# Changes to a minibinder against a MoaF-related domain-containing protein

The target was a MoaF-related domain-containing protein from Sinorhizobium psoraleae.

Target sequence: MTANNVQAIREGSILSYEWTEGGFTGNVYEVTLLPKGKLTWRGLEGSESGQSAIEDQVTVREVAPGVTQVAWLESVGYTVNLIIVPGEGRVFGLVTNGTEFYPHAGKLREVR

Starting binder sequence: DELLLDDFPEFEYDENMPYQEFRQEFTDWFMEILEQMLDRNGLGLDEFFYFLYGADEEDRELFEELLDYADEILEEFKENQ

In silico complex, binder last:
Amino acid sequence: MTANNVQAIREGSILSYEWTEGGFTGNVYEVTLLPKGKLTWRGLEGSESGQSAIEDQVTVREVAPGVTQVAWLESVGYTVNLIIVPGEGRVFGLVTNGTEFYPHAGKLREVR
Amino acid sequence: DELLLDDFPEFEYDENMPYQEFRQEFTDWFMEILEQMLDRNGLGLDEFFYFLYGADEEDRELFEELLDYADEILEEFKENQ
């Protein structure tokens, strides 16, 4: 059982997800939510496997029952906006900067 | 022997360093310390939840100090640009 019915996404949560639609299809990530508006992420599979970063401008918000936004500004200038729906096992993402626009959809592997 | 913030290497950087290079080195520094704090608790990175909610108060306070120090470093770099 994933955390679909029993676990909120909050500080300390670890999310793993895989993009199945969009330009980064096949990439798998792990995101760890830290206190004080920070997170770390690392690439587990795909073109960013082995890469990692700490990001320090993070928003986590339950925007509707069972729907959580996790959004951040990456140090390299991309804005990432995830919509996470644990009850459906889905993640939707938009990665953008001033000239690039990368919508994605995928599956939520785990929420810890 | 308790782990203290002074036991970790200071983050040293070139004030003329491009921001993206600064951020990569900053990430490497932070992740090394985080991994050390986790390892001393018998945990890996994928077990951070157990560290945050299960570690002793002193370890959590040290981690919060690390986060505050990280913010100071980021602010100092910004001010020197």
């Amino acid at each position: 059982m994933t955390a679909n019915n029993v676990q909120a996404i909050r500080e300390g949560s670890i999310l793993s997800y895989e993009w199945t639609e969009g330009g980064f299809t096949g990439n798998v990530y792990e995101v760890t939510l830290l206190p004080k508006g920070k997170l770390t992420w690392r690439g587990l599979e795909g073109s960013e496997s082995g890469q990692s970063a700490i990001e320090d401008q993070v928003t986590v918000r339950e925007v509707a029952p069972g729907v959580t936004q996790v959004a951040w500004l990456e140090s390299v200038g991309y804005t990432v906006n995830l919509i996470i729906v644990p009850g459906e096992g889905r993640v939707f993402g938009l990665v953008t900067n001033g000239t690039e626009f990368y919508p994605h959809a995928g599956k939520l592997r785990e929420v810890r | 022997d308790e782990l203290l913030l002074d036991d970790f290497p200071e983050f040293e950087y070139d004030e003329n360093m491009p921001y993206q290079e600064f951020r990569q080195e900053f990430t490497d520094w932070f992740m090394e310390i985080l991994e050390q704090m986790l390892d001393r608790n018998g945990l890996g990175l994928d077990e951070f939840f157990y560290f945050l909610y299960g570690a002793d108060e002193e370890d959590r306070e040290l981690f919060e100090e690390l986060l505050d120090y990280a913010d100071e470093i980021l602010e100092e770099f910004k001010e020197n640009q």

All structures and binding effects described here were computed, not measured.

## Q24->V

Q24, in the binder's first helix, made only marginal contact with target S52. With valine there, predicted affinity decreased sharply, and the starting sequence remained the working design. The mutant had no reliable modelled pose. So faint a contact hardly explains the loss, although a nonpolar, beta-branched residue may have suited this helical site poorly.

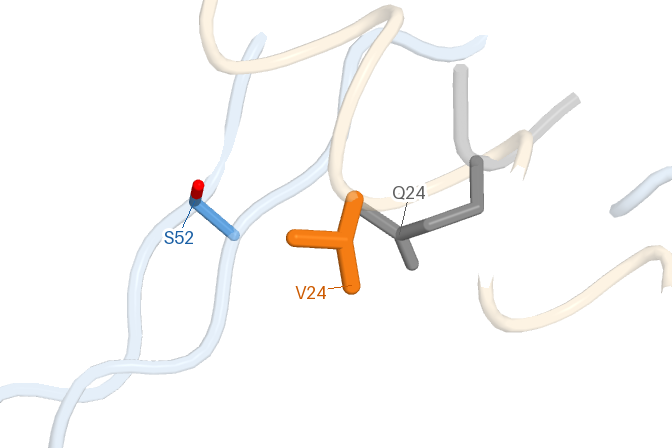
Q24->V near target S52, with the old side chain in gray, the new one in orange and target residues in blue. The close-ups each come from a single predicted structure, whose polar contacts are dashed; the description keeps to bonds found in a majority of the models.

## F48->L + Y53->E + L74->E

In the binder's second helix, F48 lay against target G12, T32 and L34, while Y53 touched target E11 and hydrogen-bonded to its backbone. L74, in the third helix, rested on target D56. This mutant ranked higher and became the working design.

L48 kept only the G12 contact, and neither glutamate engaged the target consistently. Binder R23 moved its salt bridge from target D56 to E55, and binder Q24 gained contact with target Q51 and a hydrogen bond to the S52 backbone. Smaller or more polar side chains may have let the first helix settle better, but no single change could be credited.

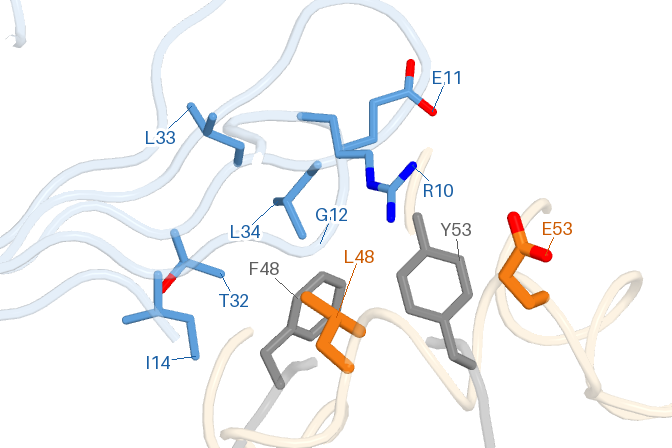
F48->L + Y53->E, with target E11, G12, T32 and L34.

## D46->E + L67->I + D68->H

Binder D46, in a loop, touched target R112. In the third helix, L67 lay across target P35, K36 and K38, and D68 formed a salt bridge with K36. The predicted effect was negative, and the changes were dropped.

E46 still reached R112, but I67 lost P35 and H68 had no lasting partner. Binder Q24 also lost its hold on target Q51 and S52. Giving up the salt bridge and the proline contact plausibly mattered, though the changes were not tested apart.

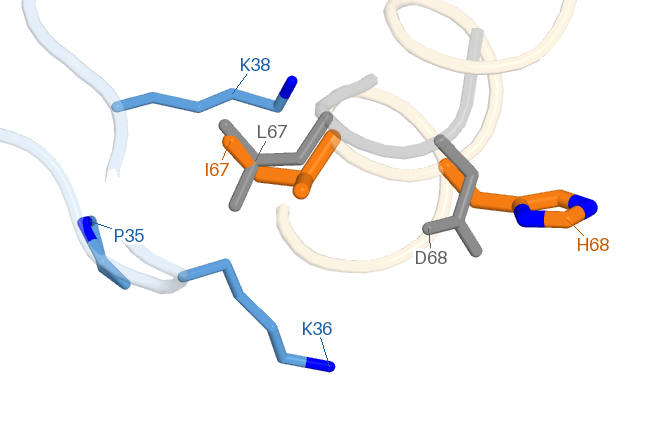
L67->I + D68->H, with target P35, K36 and K38.

## L67->F

Here only binder L67, the residue covering target P35, K36 and K38, was replaced. The mutant was inferior to the working design by the score, so leucine stayed.

The ring kept those contacts and added target L34, but binder D68 lost its salt bridge to target K36, and binder L52 lost target E11. The extra bulk probably displaced neighboring interactions.

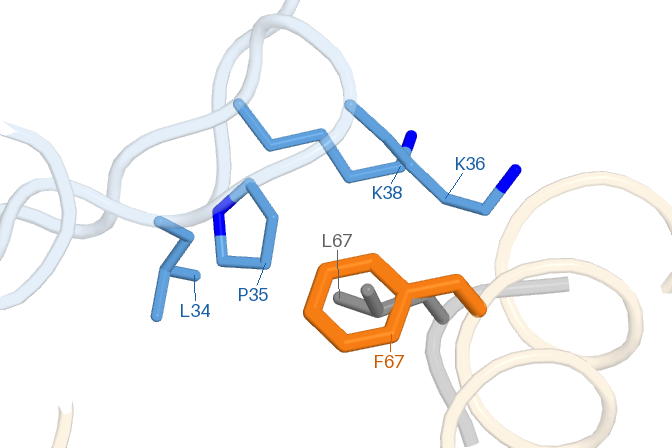
L67->F, with target L34, P35, K36 and K38.

## F63->K

F63, in the binder's third helix, rested on target P35. Lysine brought a large decrease in predicted affinity and was not kept. The complex could no longer be modelled with confidence. An aromatic ring pairs well with proline's nonpolar ring, and a flexible, charged chain likely could not replace that packing or support the binder's own core.

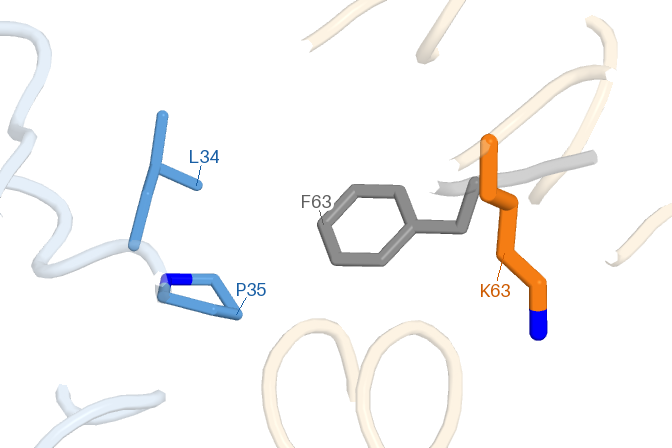
F63->K, with target L34 and P35.

## R23->V + L48->Q + E64->Y

R23, in the binder's first helix, formed a salt bridge with target E55 and both touched and hydrogen-bonded to target S75. Binder L48 sat on target G12, and E64, in the third helix, touched target K36. The mutant ranked far lower and was set aside. No dependable pose emerged, and with every helix altered at once, the cause could not be assigned.

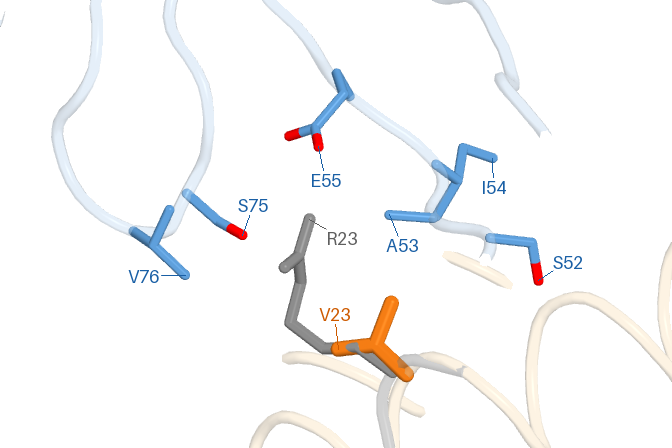
R23->V, laid onto the earlier design's pose, with target A53, I54, E55 and S75.

## T27->W

T27, in the binder's first helix, fitted against target T40, S52 and A53 and hydrogen-bonded to the I54 backbone. Predicted affinity decreased with tryptophan, and threonine was retained.

W27 additionally reached target R42 and bonded to the backbone of target W41, while binder Q20 and R23 gained contacts with target Q51 and A53, respectively. However, the I54 bond disappeared, as did the bonds from binder Q24 and D28 to target S52. A small hydroxyl-bearing residue seemed better matched to this close approach to the strand.

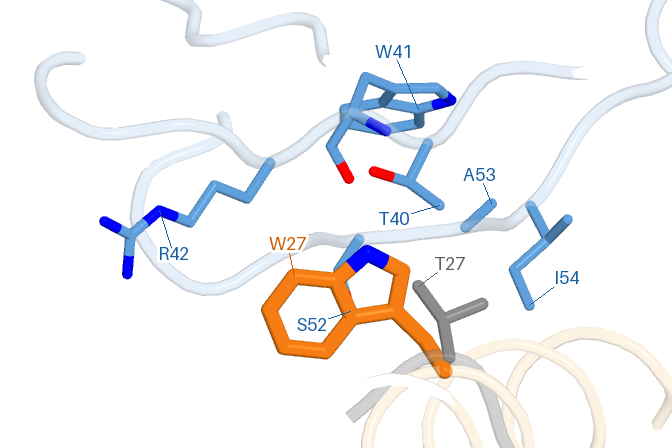
T27->W, with target T40, W41, R42, S52, A53 and I54.

## R23->Q

This mutant changed only binder R23, the partner of target E55 and S75. It was superior by the score and became the working design.

Q23 gave up both partners and lay against target A53. Binder Q20 gained packing and a hydrogen bond involving the backbone at target Q51, while binder Q24 and D28 lost hydrogen bonds to target S52. The shorter, neutral side chain may have seated the helix more comfortably, and the salt bridge appeared dispensable.

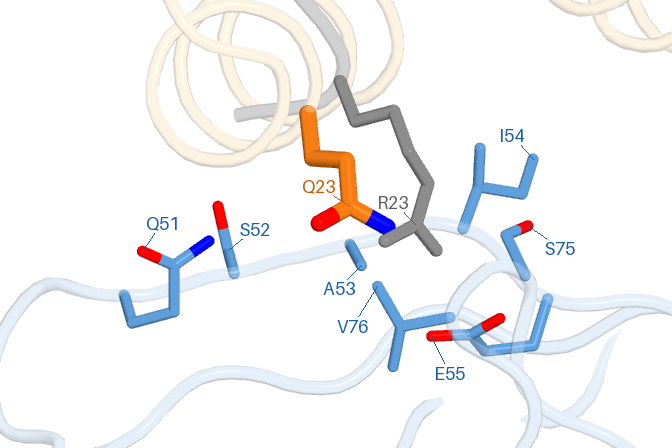
R23->Q, with target Q51, A53, E55 and S75.

## Y19->H + F26->Y + F30->H

These aromatic residues lined the binder's first helix. Y19 touched target S75 and V76 and hydrogen-bonded to S75, F26 lay on target I54, and F30 covered target L34, T40 and I54. The predicted effect was strongly negative, so the working design stood.

The mutant could not be placed reliably on the target. More polar rings probably suited the hydrophobic patch around L34 and I54 poorly, but the individual contributions were unresolved.

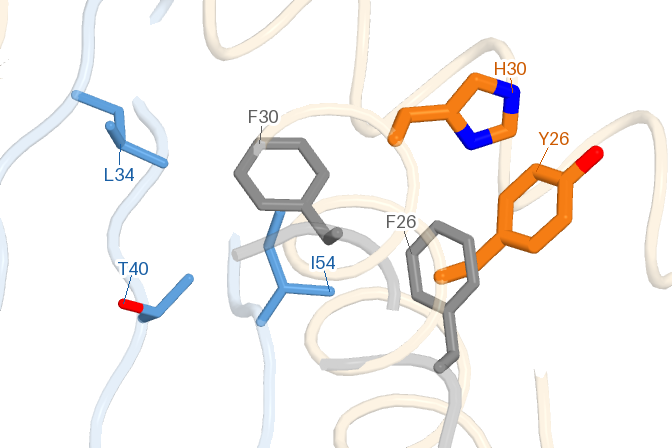
F26->Y + F30->H, laid onto the earlier design's pose, with target L34, T40 and I54.

## Q24->N

At this stage, binder Q24 hydrogen-bonded to the backbone of target G50. Asparagine left predicted affinity essentially unchanged and was not adopted.

N24 bonded to the target's S52 backbone instead, and binder Q20 lost its packing and backbone hydrogen bond with target Q51. Unlike valine, the shorter amide could still offer the strand a polar partner, which may explain why it was tolerated.

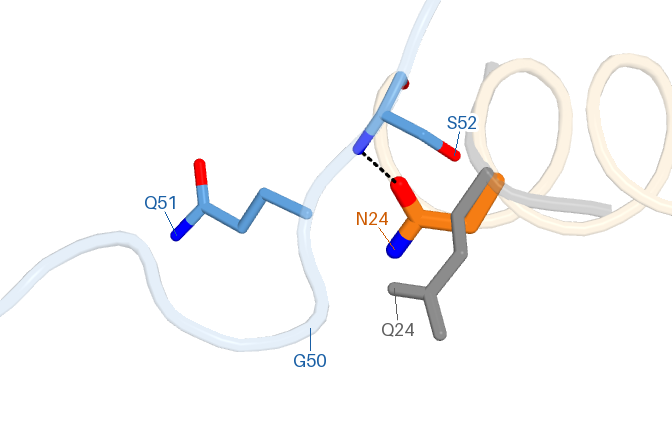
Q24->N, with target G50, Q51 and S52.

## M31->R

M31, in the binder's first helix, lay on target T32 and T40. The arginine mutant ranked lower and was discarded.

R31 formed a salt bridge with target E30 but also pressed against the positively charged target R42. Repulsion, together with the lost packing on the threonines, likely outweighed the new pairing.

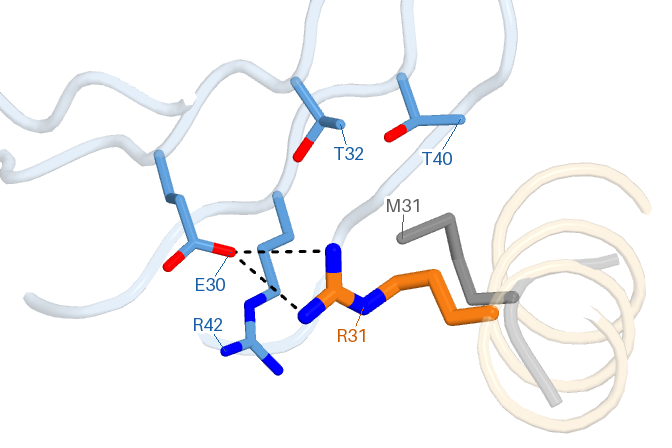
M31->R, with target E30, T32, T40 and R42.

## L45->R

Binder L45, in the loop after the first helix, touched target I14. The predicted effect of arginine was about neutral, and leucine stayed.

R45 traded I14 for a salt bridge with target E30, and binder D28 regained its hydrogen bond to target S52. The polar gains apparently balanced the lost hydrophobic contact.

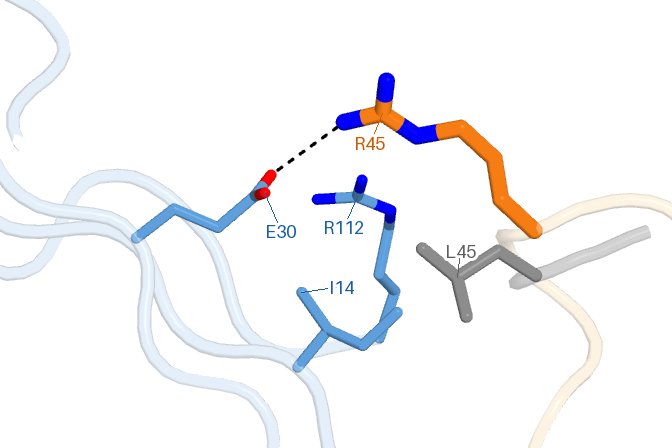
L45->R, with target I14, E30 and R112.

## L34->K + L48->A + E64->Y

The binder's L34, in its first helix, only grazed the target's own L34. Binder L48 rested on target G12, and binder E64 brushed target K36. Predicted affinity decreased steeply, and none of the changes was carried forward.

No trustworthy pose was found. Losing the leucines may have weakened the binder's core. However, E64->Y and a replacement of L48 also occurred in the mutant containing R23->V, so either could have contributed to both results.

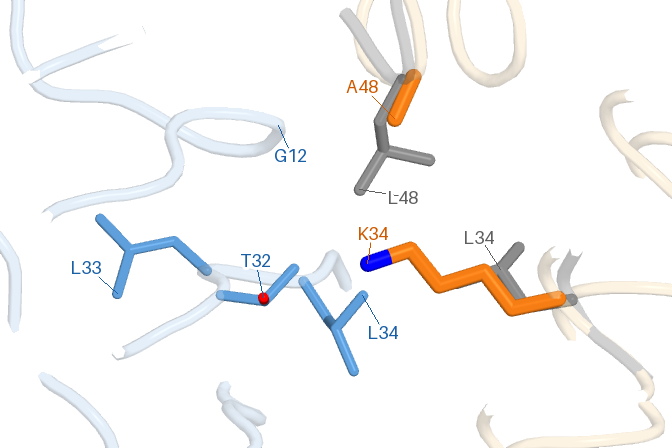
L34->K + L48->A, laid onto the earlier design's pose, with target G12, T32 and L34.

## F49->A

F49, in the binder's second helix, leaned on target R10. The alanine mutant ranked about level with the working design, which was kept. A49 touched target G12 instead, suggesting that the ring's contact with the arginine contributed little.

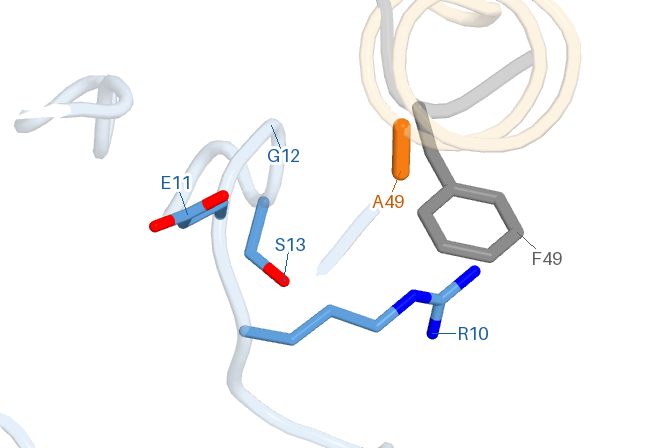
F49->A, with target R10, E11 and G12.

## Q20->R

Q20, in the binder's first helix, lay against target Q51 and held it through side-chain and backbone hydrogen bonding. Predicted affinity increased with arginine, and this mutant became the working design.

R20 kept the backbone bond to Q51 and reached target V76, while binder D28 again bonded to target S52. Arginine's long aliphatic stem may have supplied useful packing on the valine. No new salt bridge accounted for the gain.

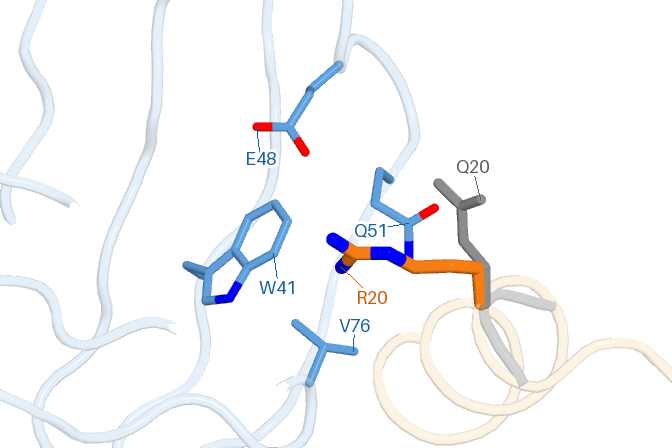
Q20->R, with target W41, E48, Q51 and V76.

## M31->E

Binder M31 now rested on target T40. The glutamate mutant was inferior by the score and was not kept.

E31 hydrogen-bonded to T40 and formed a salt bridge with target R42. Elsewhere, binder D28 lost its bond to target S52, L45 left target I14, and D46 lost its salt bridge to target R112. Since both charges had fared worse here, methionine's nonpolar packing was probably what suited the site.

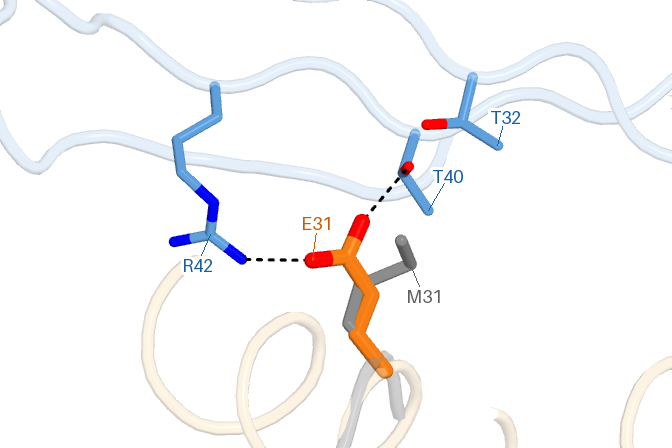
M31->E, with target T32, T40 and R42.

## A70->F

A70, in the binder's third helix, was only just in contact with target I54. Phenylalanine ranked much lower, so alanine remained.

F70 packed against target K38 and I54, and binder Q23 and Q24 gained hydrogen bonds to target E55 and S52, respectively. Binder R20 lost its backbone bond to target Q51, and binder L45 lost target I14. The ring may have crowded the interface, although these contacts did not fully explain so large a drop.

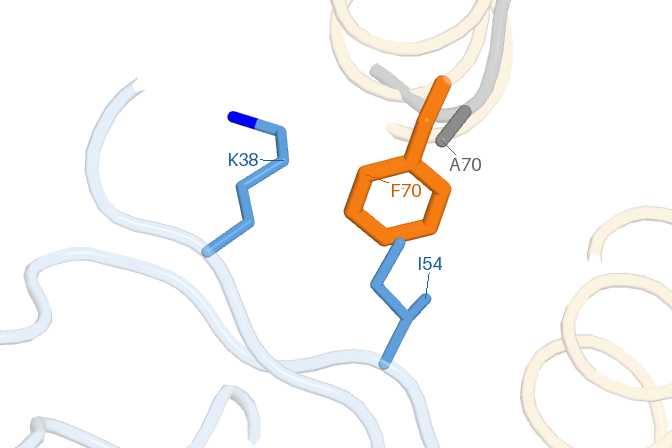
A70->F, with target K38 and I54.

## D71->N

D71, in the binder's third helix, formed a salt bridge with target K38 while lying close to the similarly charged target D56. The predicted effect of asparagine was negative, and aspartate was retained.

N71 made a neutral hydrogen bond to K38. Binder T27 gained a bond to the target's A53 backbone, and binder E74 one to target S75. Attraction to the lysine seemed to be worth more than relief from the nearby aspartate.

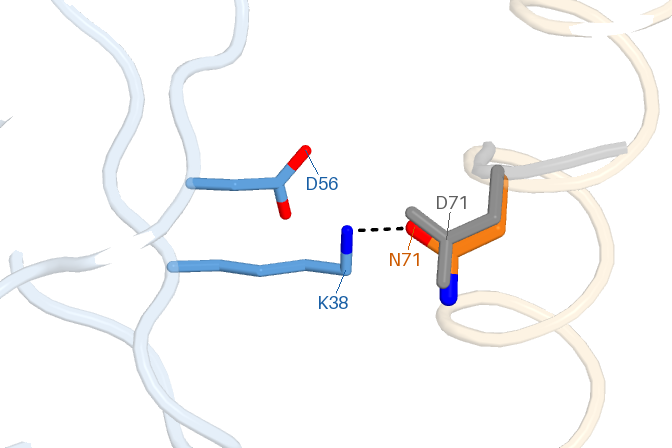
D71->N, with target K38 and D56.

## Q24->R

Binder Q24 hydrogen-bonded to the target's G50 backbone, touched Q51 and shared a backbone-to-backbone bond with S52. With arginine, predicted affinity was about the same, and the working design was unchanged.

R24 only skimmed those residues, and binder D28 lost its bond to target S52. Taken with the valine and asparagine mutants, this suggested that the site preferred a polar side chain without depending on a particular hydrogen bond.

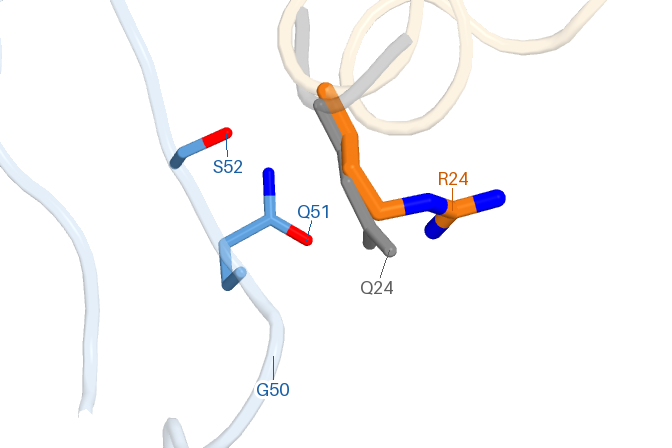
Q24->R, with target G50, Q51 and S52.

## The final design and the target's preferences

The best design overall carried Q20->R + R23->Q + F48->L + Y53->E + L74->E. It ranked far higher than the start, and its interface was modelled with confidence.

Final binder sequence: DELLLDDFPEFEYDENMPYREFQQEFTDWFMEILEQMLDRNGLGLDELFYFLEGADEEDRELFEELLDYADEIEEEFKENQ

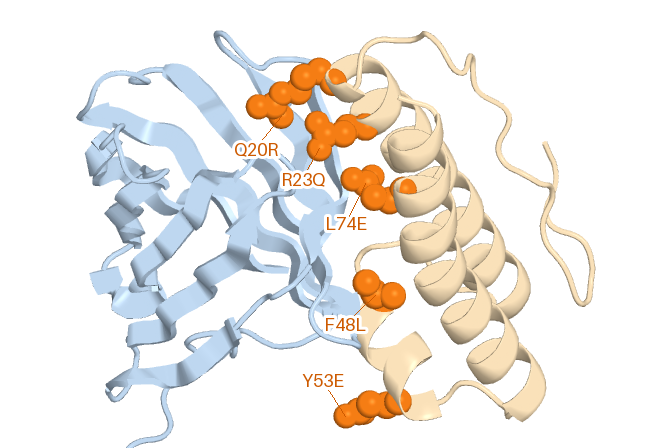
The whole final complex, with the target in pale blue, the binder in pale orange and side chains that differ from the start as orange spheres.

The predictions favored a first helix lying closely along target G50 to I54. Binder position 27 suited a small threonine bonded to the I54 backbone, position 23 glutamine over arginine, and position 20 an arginine reaching target V76. Nonpolar M31 was preferred on target T40. Binder Y19, F26 and F30 covered target S75, V76, I54 and L34, though they were only tested together.

On the third helix, the predictions favored aromatic F63 and moderately sized L67 against target P35, a small residue at 70, and an acid at 71 facing target K38. D68 paired with target K36, with less direct evidence of its value. Binder L48 sat on target G12, but its role was never isolated. There was more freedom at binder positions 45 and 49, and among polar residues at 24.

The predictions disfavored large rings at binder positions 27, 67 and 70, either charge at 31, lysine at 63 and valine at 24. Added contacts or salt bridges often failed to raise predicted affinity, especially when existing interactions were lost in exchange.